Interviewer: The target is large ribosomal subunit protein eL27 from Candida albicans: MAKFIKSGKVAIVVRGRYAGKKVVIVKPHDEGTKSHPFPHAIVAGIERAPLKVTKKMDAKKVTKRTKVKPFVKLVNYNHLMPTRYSLDVESFKSAVTSEALEEPSQREEAKKVVKKAFEEKHQAGKNKWFFQKLHF

The starting nanobody, numbered sequentially, is: QVQLVESGGGLVQAGGSLRLSCAASGFDSDDSTSGWYRQAPGKQRELVAAIIDDDETSYADFVEGRFTISRGNAKNTVYLQMNSLSVEDTAVYYCATVILDEDDEMYLYWGQGTQVTVSS

Folding the sequences together gives this model.
Amino acid sequence: MAKFIKSGKVAIVVRGRYAGKKVVIVKPHDEGTKSHPFPHAIVAGIERAPLKVTKKMDAKKVTKRTKVKPFVKLVNYNHLMPTRYSLDVESFKSAVTSEALEEPSQREEAKKVVKKAFEEKHQAGKNKWFFQKLHF
Amino acid sequence: QVQLVESGGGLVQAGGSLRLSCAASGFDSDDSTSGWYRQAPGKQRELVAAIIDDDETSYADFVEGRFTISRGNAKNTVYLQMNSLSVEDTAVYYCATVILDEDDEMYLYWGQGTQVTVSS
């Protein structure tokens, strides 16, 4: 049976501080790890969605309003709602690791790499649904 | 308008079975991901099972092969067959569906829930 939790797949967090946020799976750990011996994934998501922009805005204002506040986190598989949707993670995959999340300076660096990647995708008009708030 | 309506809950003795249904209306279910979640008293809502399309399924570890998620032939209904129930399965069970509309906006809908109570 195919697993829904694969690198590049999008899921919704259903528990905790980030409940209701969209995330992309960066690294699945189907068997867990020594430090976290349960099925979990390293995910990246958007904590604060970018502001809306219009065609009338100049480039400086567009750049300011398309800023993204990202997060990276370890999430138990049971706290993820899988979706059929995907997002390319290659530009930040190597920076977002279990080891990086455990070291504060590496974690902040991983967030900066994710932020840049998300802002580039958003400004390119890719994956528009990912950069909007989830609707209820 | 989109609605999800759960049914099939109730009181059952340990070792028994229940079949939950989630009837969906107000959208095309062909492009949706659906799932069952549960919330026991004093606990947070947790995934039980999910289905993408007709046959890509996934289950929480605590299911241990006892539950089966499926779609009906008309694809507007999602089922959860629950066998070998135990008192730890007592919870409100919710269905949920994720859709992406034609304007590329993503929605998460929840039903109102159905109570499952397992007596010893």

Designer: All structures and binding effects here are computed rather than measured, and may be mistaken.

Interviewer: The first trial changes the binder's V to L at position 98, in CDR3. Would that hurt its grip?

Designer: No, predicted binding holds steady. The longer side chain keeps the target's M81 and trades I12 for T83, apparently an even exchange. V98 stays.

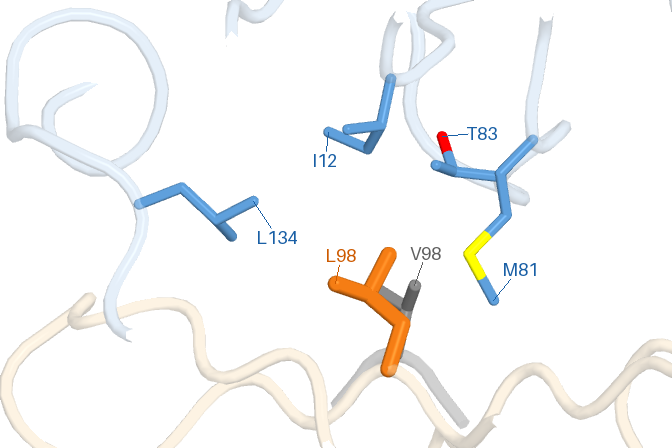
V to L at position 98, with the old side chain gray, the new one orange, and target I12, M81 and T83 blue. Each close-up shows one of several predicted models, with close polar atoms joined by dashes; the description keeps to bonds found in a majority of the models.

Interviewer: With E to K at position 105, also in CDR3, would binding suffer?

Designer: No, it is predicted to improve. Both residues lie against target H135, though lysine loses the hydrogen bond to it. Binder D104 gains one to target W129's backbone. This loop sits near target lysines, so positive charge is no obvious fit, and the contacts don't fully explain the gain. This becomes the current lead.

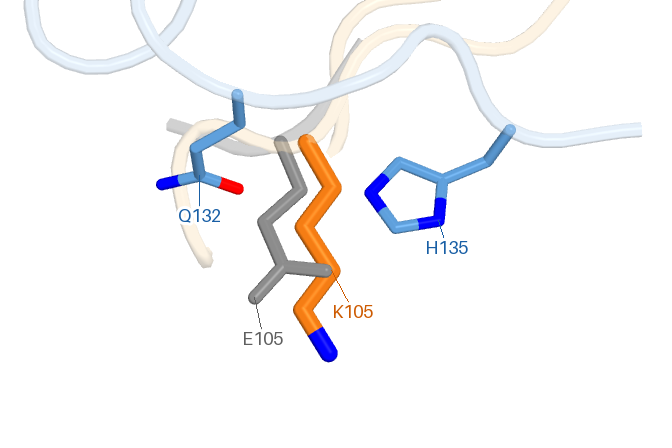
E to K at position 105, beside target Q132 and H135.

Interviewer: Is I to L at position 52 with S to V at position 58, both in CDR2, worth synthesizing for tighter binding?

Designer: No, predicted binding is far worse. In the current lead, both positions touch target F4, I52 reaches target R84, and S58 hydrogen-bonds to target M1's backbone. Valine has no hydroxyl, but the variant cannot be placed reliably, so the cause is uncertain.

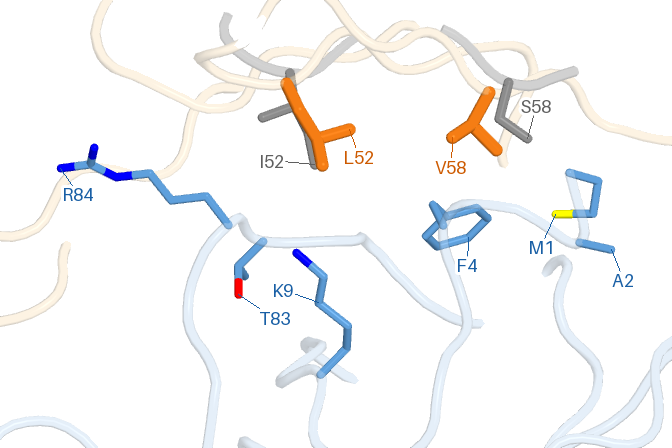
I to L at position 52 and S to V at position 58, near target M1, F4 and R84.

Interviewer: Which way does affinity shift with S to A at position 32, in CDR1, and T to I at position 57, in CDR2?

Designer: Neither way, by the prediction. Both are peripheral: A32 only grazes target R84, and position 57 brushes target K3 before and after. Neither substitution is kept.

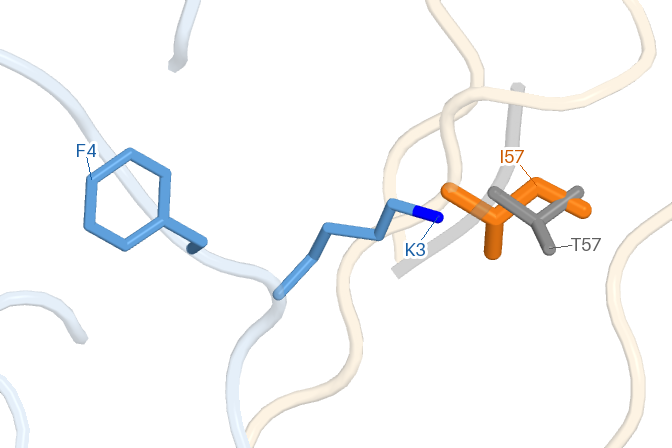
T to I at position 57, near target K3 and F4.

Interviewer: Would I to L at position 52 with S to T at position 58 weaken the grip?

Designer: Yes, modelled binding weakens. Both positions keep their target partners, while binder D104 loses its hydrogen bond to target W129. The local contacts offer no clear explanation, and the pair is dropped.

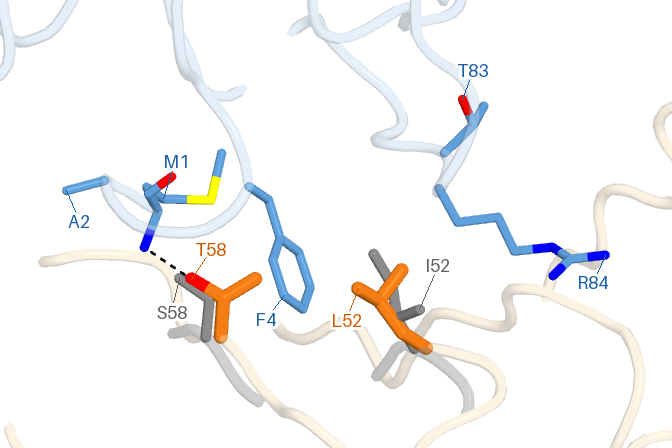
I to L at position 52 and S to T at position 58, with target M1, F4 and R84.

Interviewer: Would binding suffer from S to T at position 58 alone?

Designer: No, it is expected to hold steady. Threonine retains a hydroxyl, the bond to target M1 and contact with target F4. That implicates L52 in the previous loss, at least in that setting. The current lead stands.

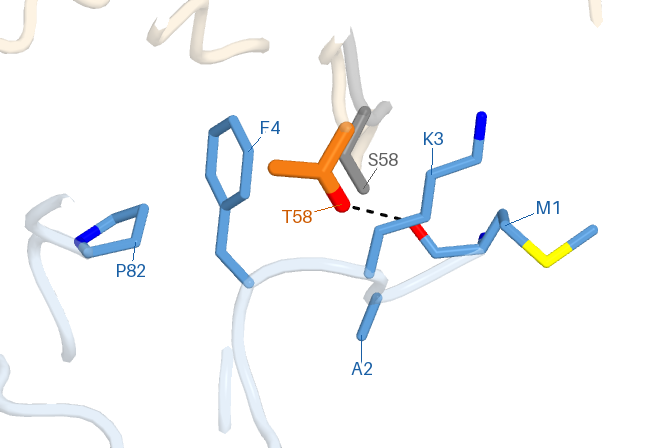
S to T at position 58, beside target M1 and F4.

Interviewer: Is T to I at position 33, in CDR1, with D to Q at position 104, in CDR3, worth making?

Designer: Probably not; predicted binding looks unchanged. I33 adds target F4 and P82 to the existing T83 contact, while Q104 still touches target W129 but loses the hydrogen bond. The effects may cancel, or both may be small. Neither is kept.

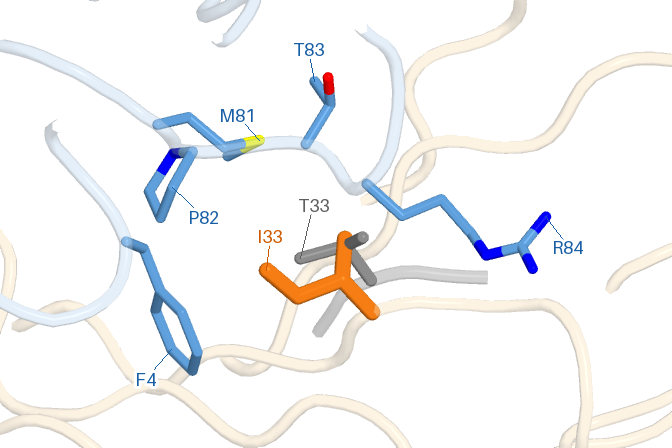
T to I at position 33, among target F4, P82 and T83.

Interviewer: Predict the direction for D to P at position 54, in CDR2, with K to E at position 105.

Designer: Downward; computed affinity drops. Position 54 has no stable target contact either way, and E105 regains its hydrogen bond to target H135. Undoing the earlier helpful substitution probably contributes, though proline could also strain its loop. Both are discarded.

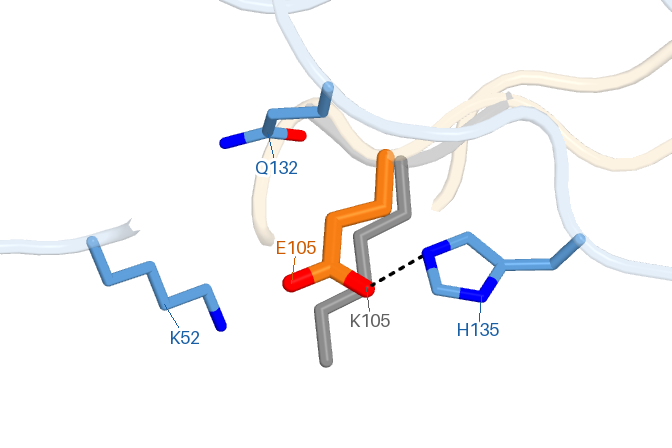
K to E at position 105, with target K52, Q132 and H135.

Interviewer: Would T to D at position 33 with S to T at position 58 hurt the grip?

Designer: No, predicted binding improves greatly. Where T33 just rested on target T83, D33 also forms a salt bridge with target R84 and a hydrogen bond to its backbone. T58 now only skims the target. Since T58 alone changed little, the likely driver is aspartate meeting that positive arginine. Both enter the current lead.

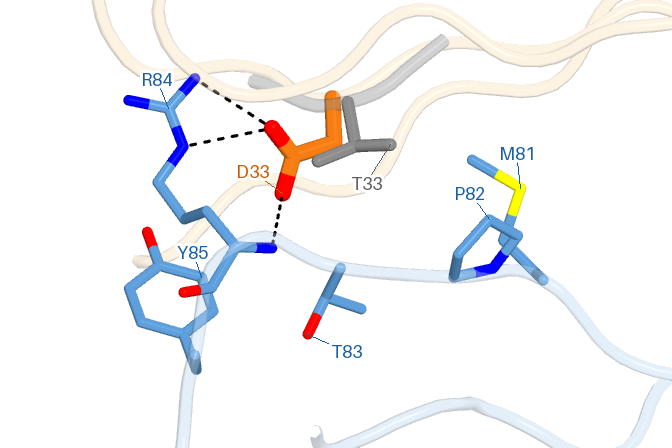
T to D at position 33, beside target T83 and R84.

Interviewer: If I to L at position 52 and T to I at position 57 were made, would binding suffer?

Designer: No, it improves slightly in the prediction. L52 exchanges target F4 for P82 and keeps T83, while I57 brushes F4. Binder L108 and W110 gain contact with target M81, and binder D61 hydrogen-bonds to target N78. Leucine's effect may depend on its neighbours, but neither substitution can take sole credit. Both are carried forward.

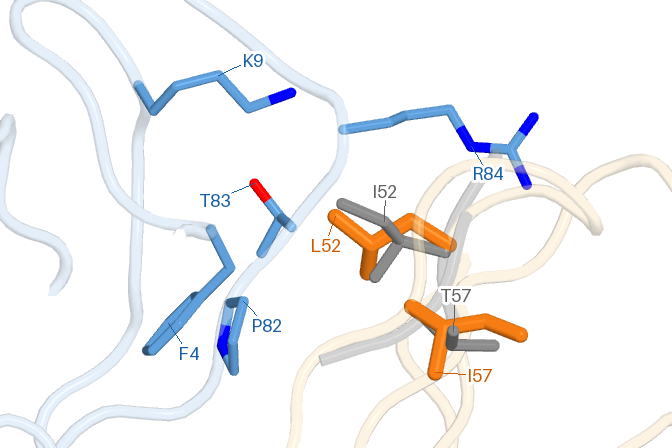
I to L at position 52 and T to I at position 57, near target F4, P82 and T83.

Interviewer: Is V to W at position 98 with Y to E at position 107, both in CDR3, worth synthesizing?

Designer: No, it is expected to bind far worse. V98 sits against target M81, and Y107 against target H135. Tryptophan may crowd the first site, and glutamate removes an aromatic surface from the second, but no dependable bound structure emerges to support either idea.

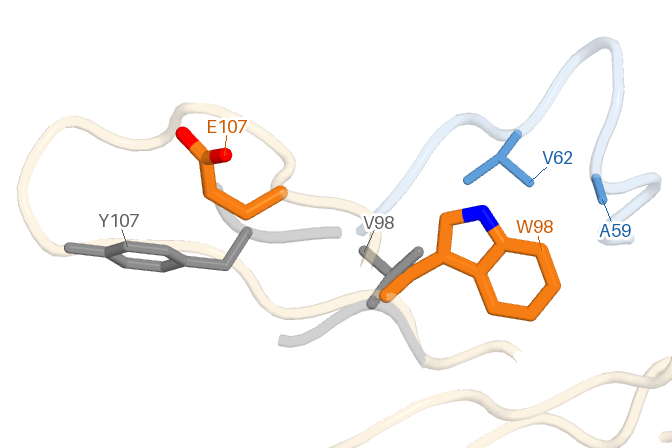
V to W at position 98 and Y to E at position 107, with the old binder overlaid on the new pose, near target A59 and V62.

Interviewer: Where does affinity go with S to A at position 32 and T to S at position 58?

Designer: Computed affinity stays about level. Position 32 bonds to target R84 through its own backbone, which alanine preserves. Position 58 swaps target F4 for K3. The current lead remains.

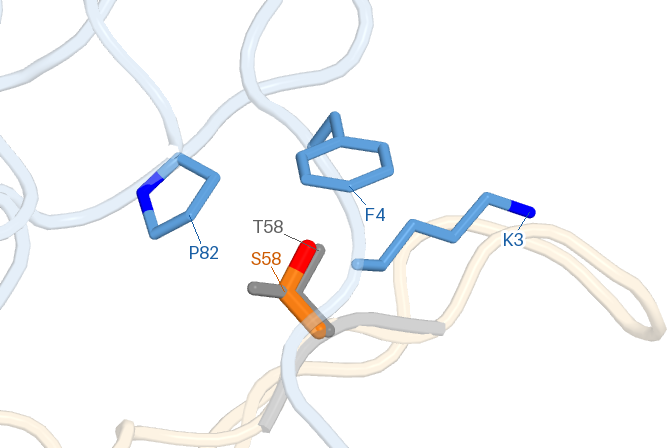
T to S at position 58, with target K3, F4 and P82.

Interviewer: Would S to A at position 32 with K to E at position 105 loosen the grip?

Designer: Yes, predicted binding falls sharply. A32 keeps its backbone bond and E105 again hydrogen-bonds to target H135, but binder L108 loses target M81 and L134. Alanine was tolerated in two other pairings, so glutamate is the likelier cause, despite its extra hydrogen bond. Neither is kept.

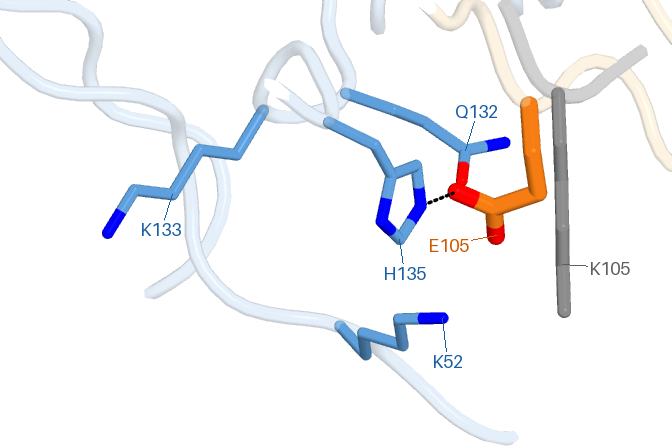
K to E at position 105, near target Q132, K133 and H135.

Interviewer: Would binding suffer with D to E at position 31, in CDR1, and T to F at position 58?

Designer: No, it is modelled as holding steady. E31 gains a backbone hydrogen bond to target R84, and F58 reaches target P82 as well as F4. However, binder S32 loses its bond to R84 and D33 its salt bridge, perhaps offsetting those gains. The current lead is unchanged.

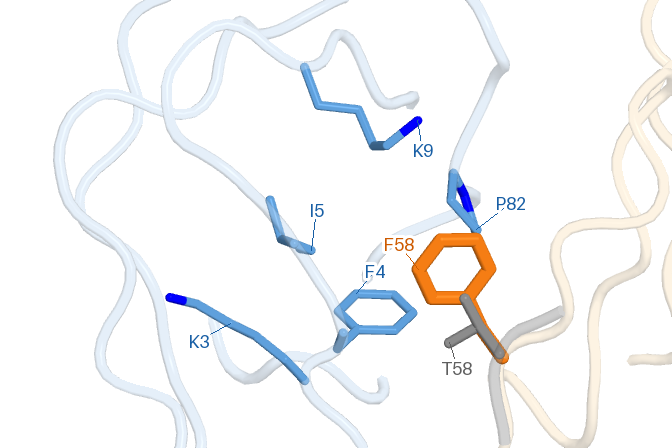
T to F at position 58, beside target F4 and P82.

Interviewer: Is D to W at position 104 worth making for tighter binding?

Designer: No, predicted binding is worse. Tryptophan keeps target K128 and W129 and adds a backbone hydrogen bond to Q132. Elsewhere, binder D61 loses target N78 and binder L108 loses target M81, so the bulky ring may disturb the wider fit. D104 stays.

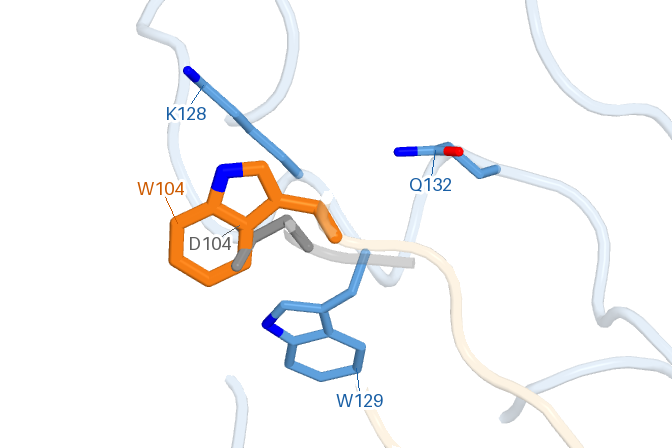
D to W at position 104, with target K128, W129 and Q132.

Interviewer: Which design comes out best overall?

Designer: The one carrying D33, L52, I57, T58 and K105, which is predicted to bind far better than the start, with a confidently modelled interface: QVQLVESGGGLVQAGGSLRLSCAASGFDSDDSDSGWYRQAPGKQRELVAAILDDDEITYADFVEGRFTISRGNAKNTVYLQMNSLSVEDTAVYYCATVILDEDDKMYLYWGQGTQVTVSS

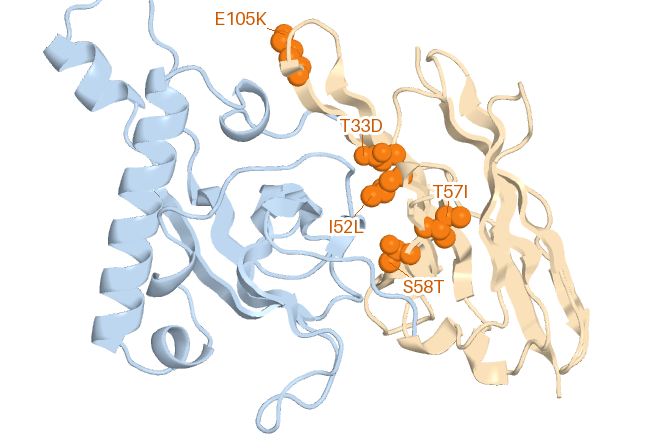
The whole final complex, with the target pale blue, the binder pale orange and side chains that differ from the start as orange spheres.

Interviewer: What does this target want from a binder?

Designer: The predictions favor aspartate at binder position 33, facing target R84, and lysine over glutamate at 105, beside target H135. They retain nonpolar packing: binder Y37, V98, L108 and W110 around target M81, A50 and L52 on target P82, and L100 and M106 against target Y85 and W129. Backbone hydrogen bonds join binder L47 to target N78, and binder M106 and L108 to target H135.

Binder position 58 accepts serine, threonine or phenylalanine in the settings tried, and 32 accepts alanine. The predictions argue against tryptophan at 104, W98 combined with E107, and L52 paired with V58 or T58 while position 33 is still threonine.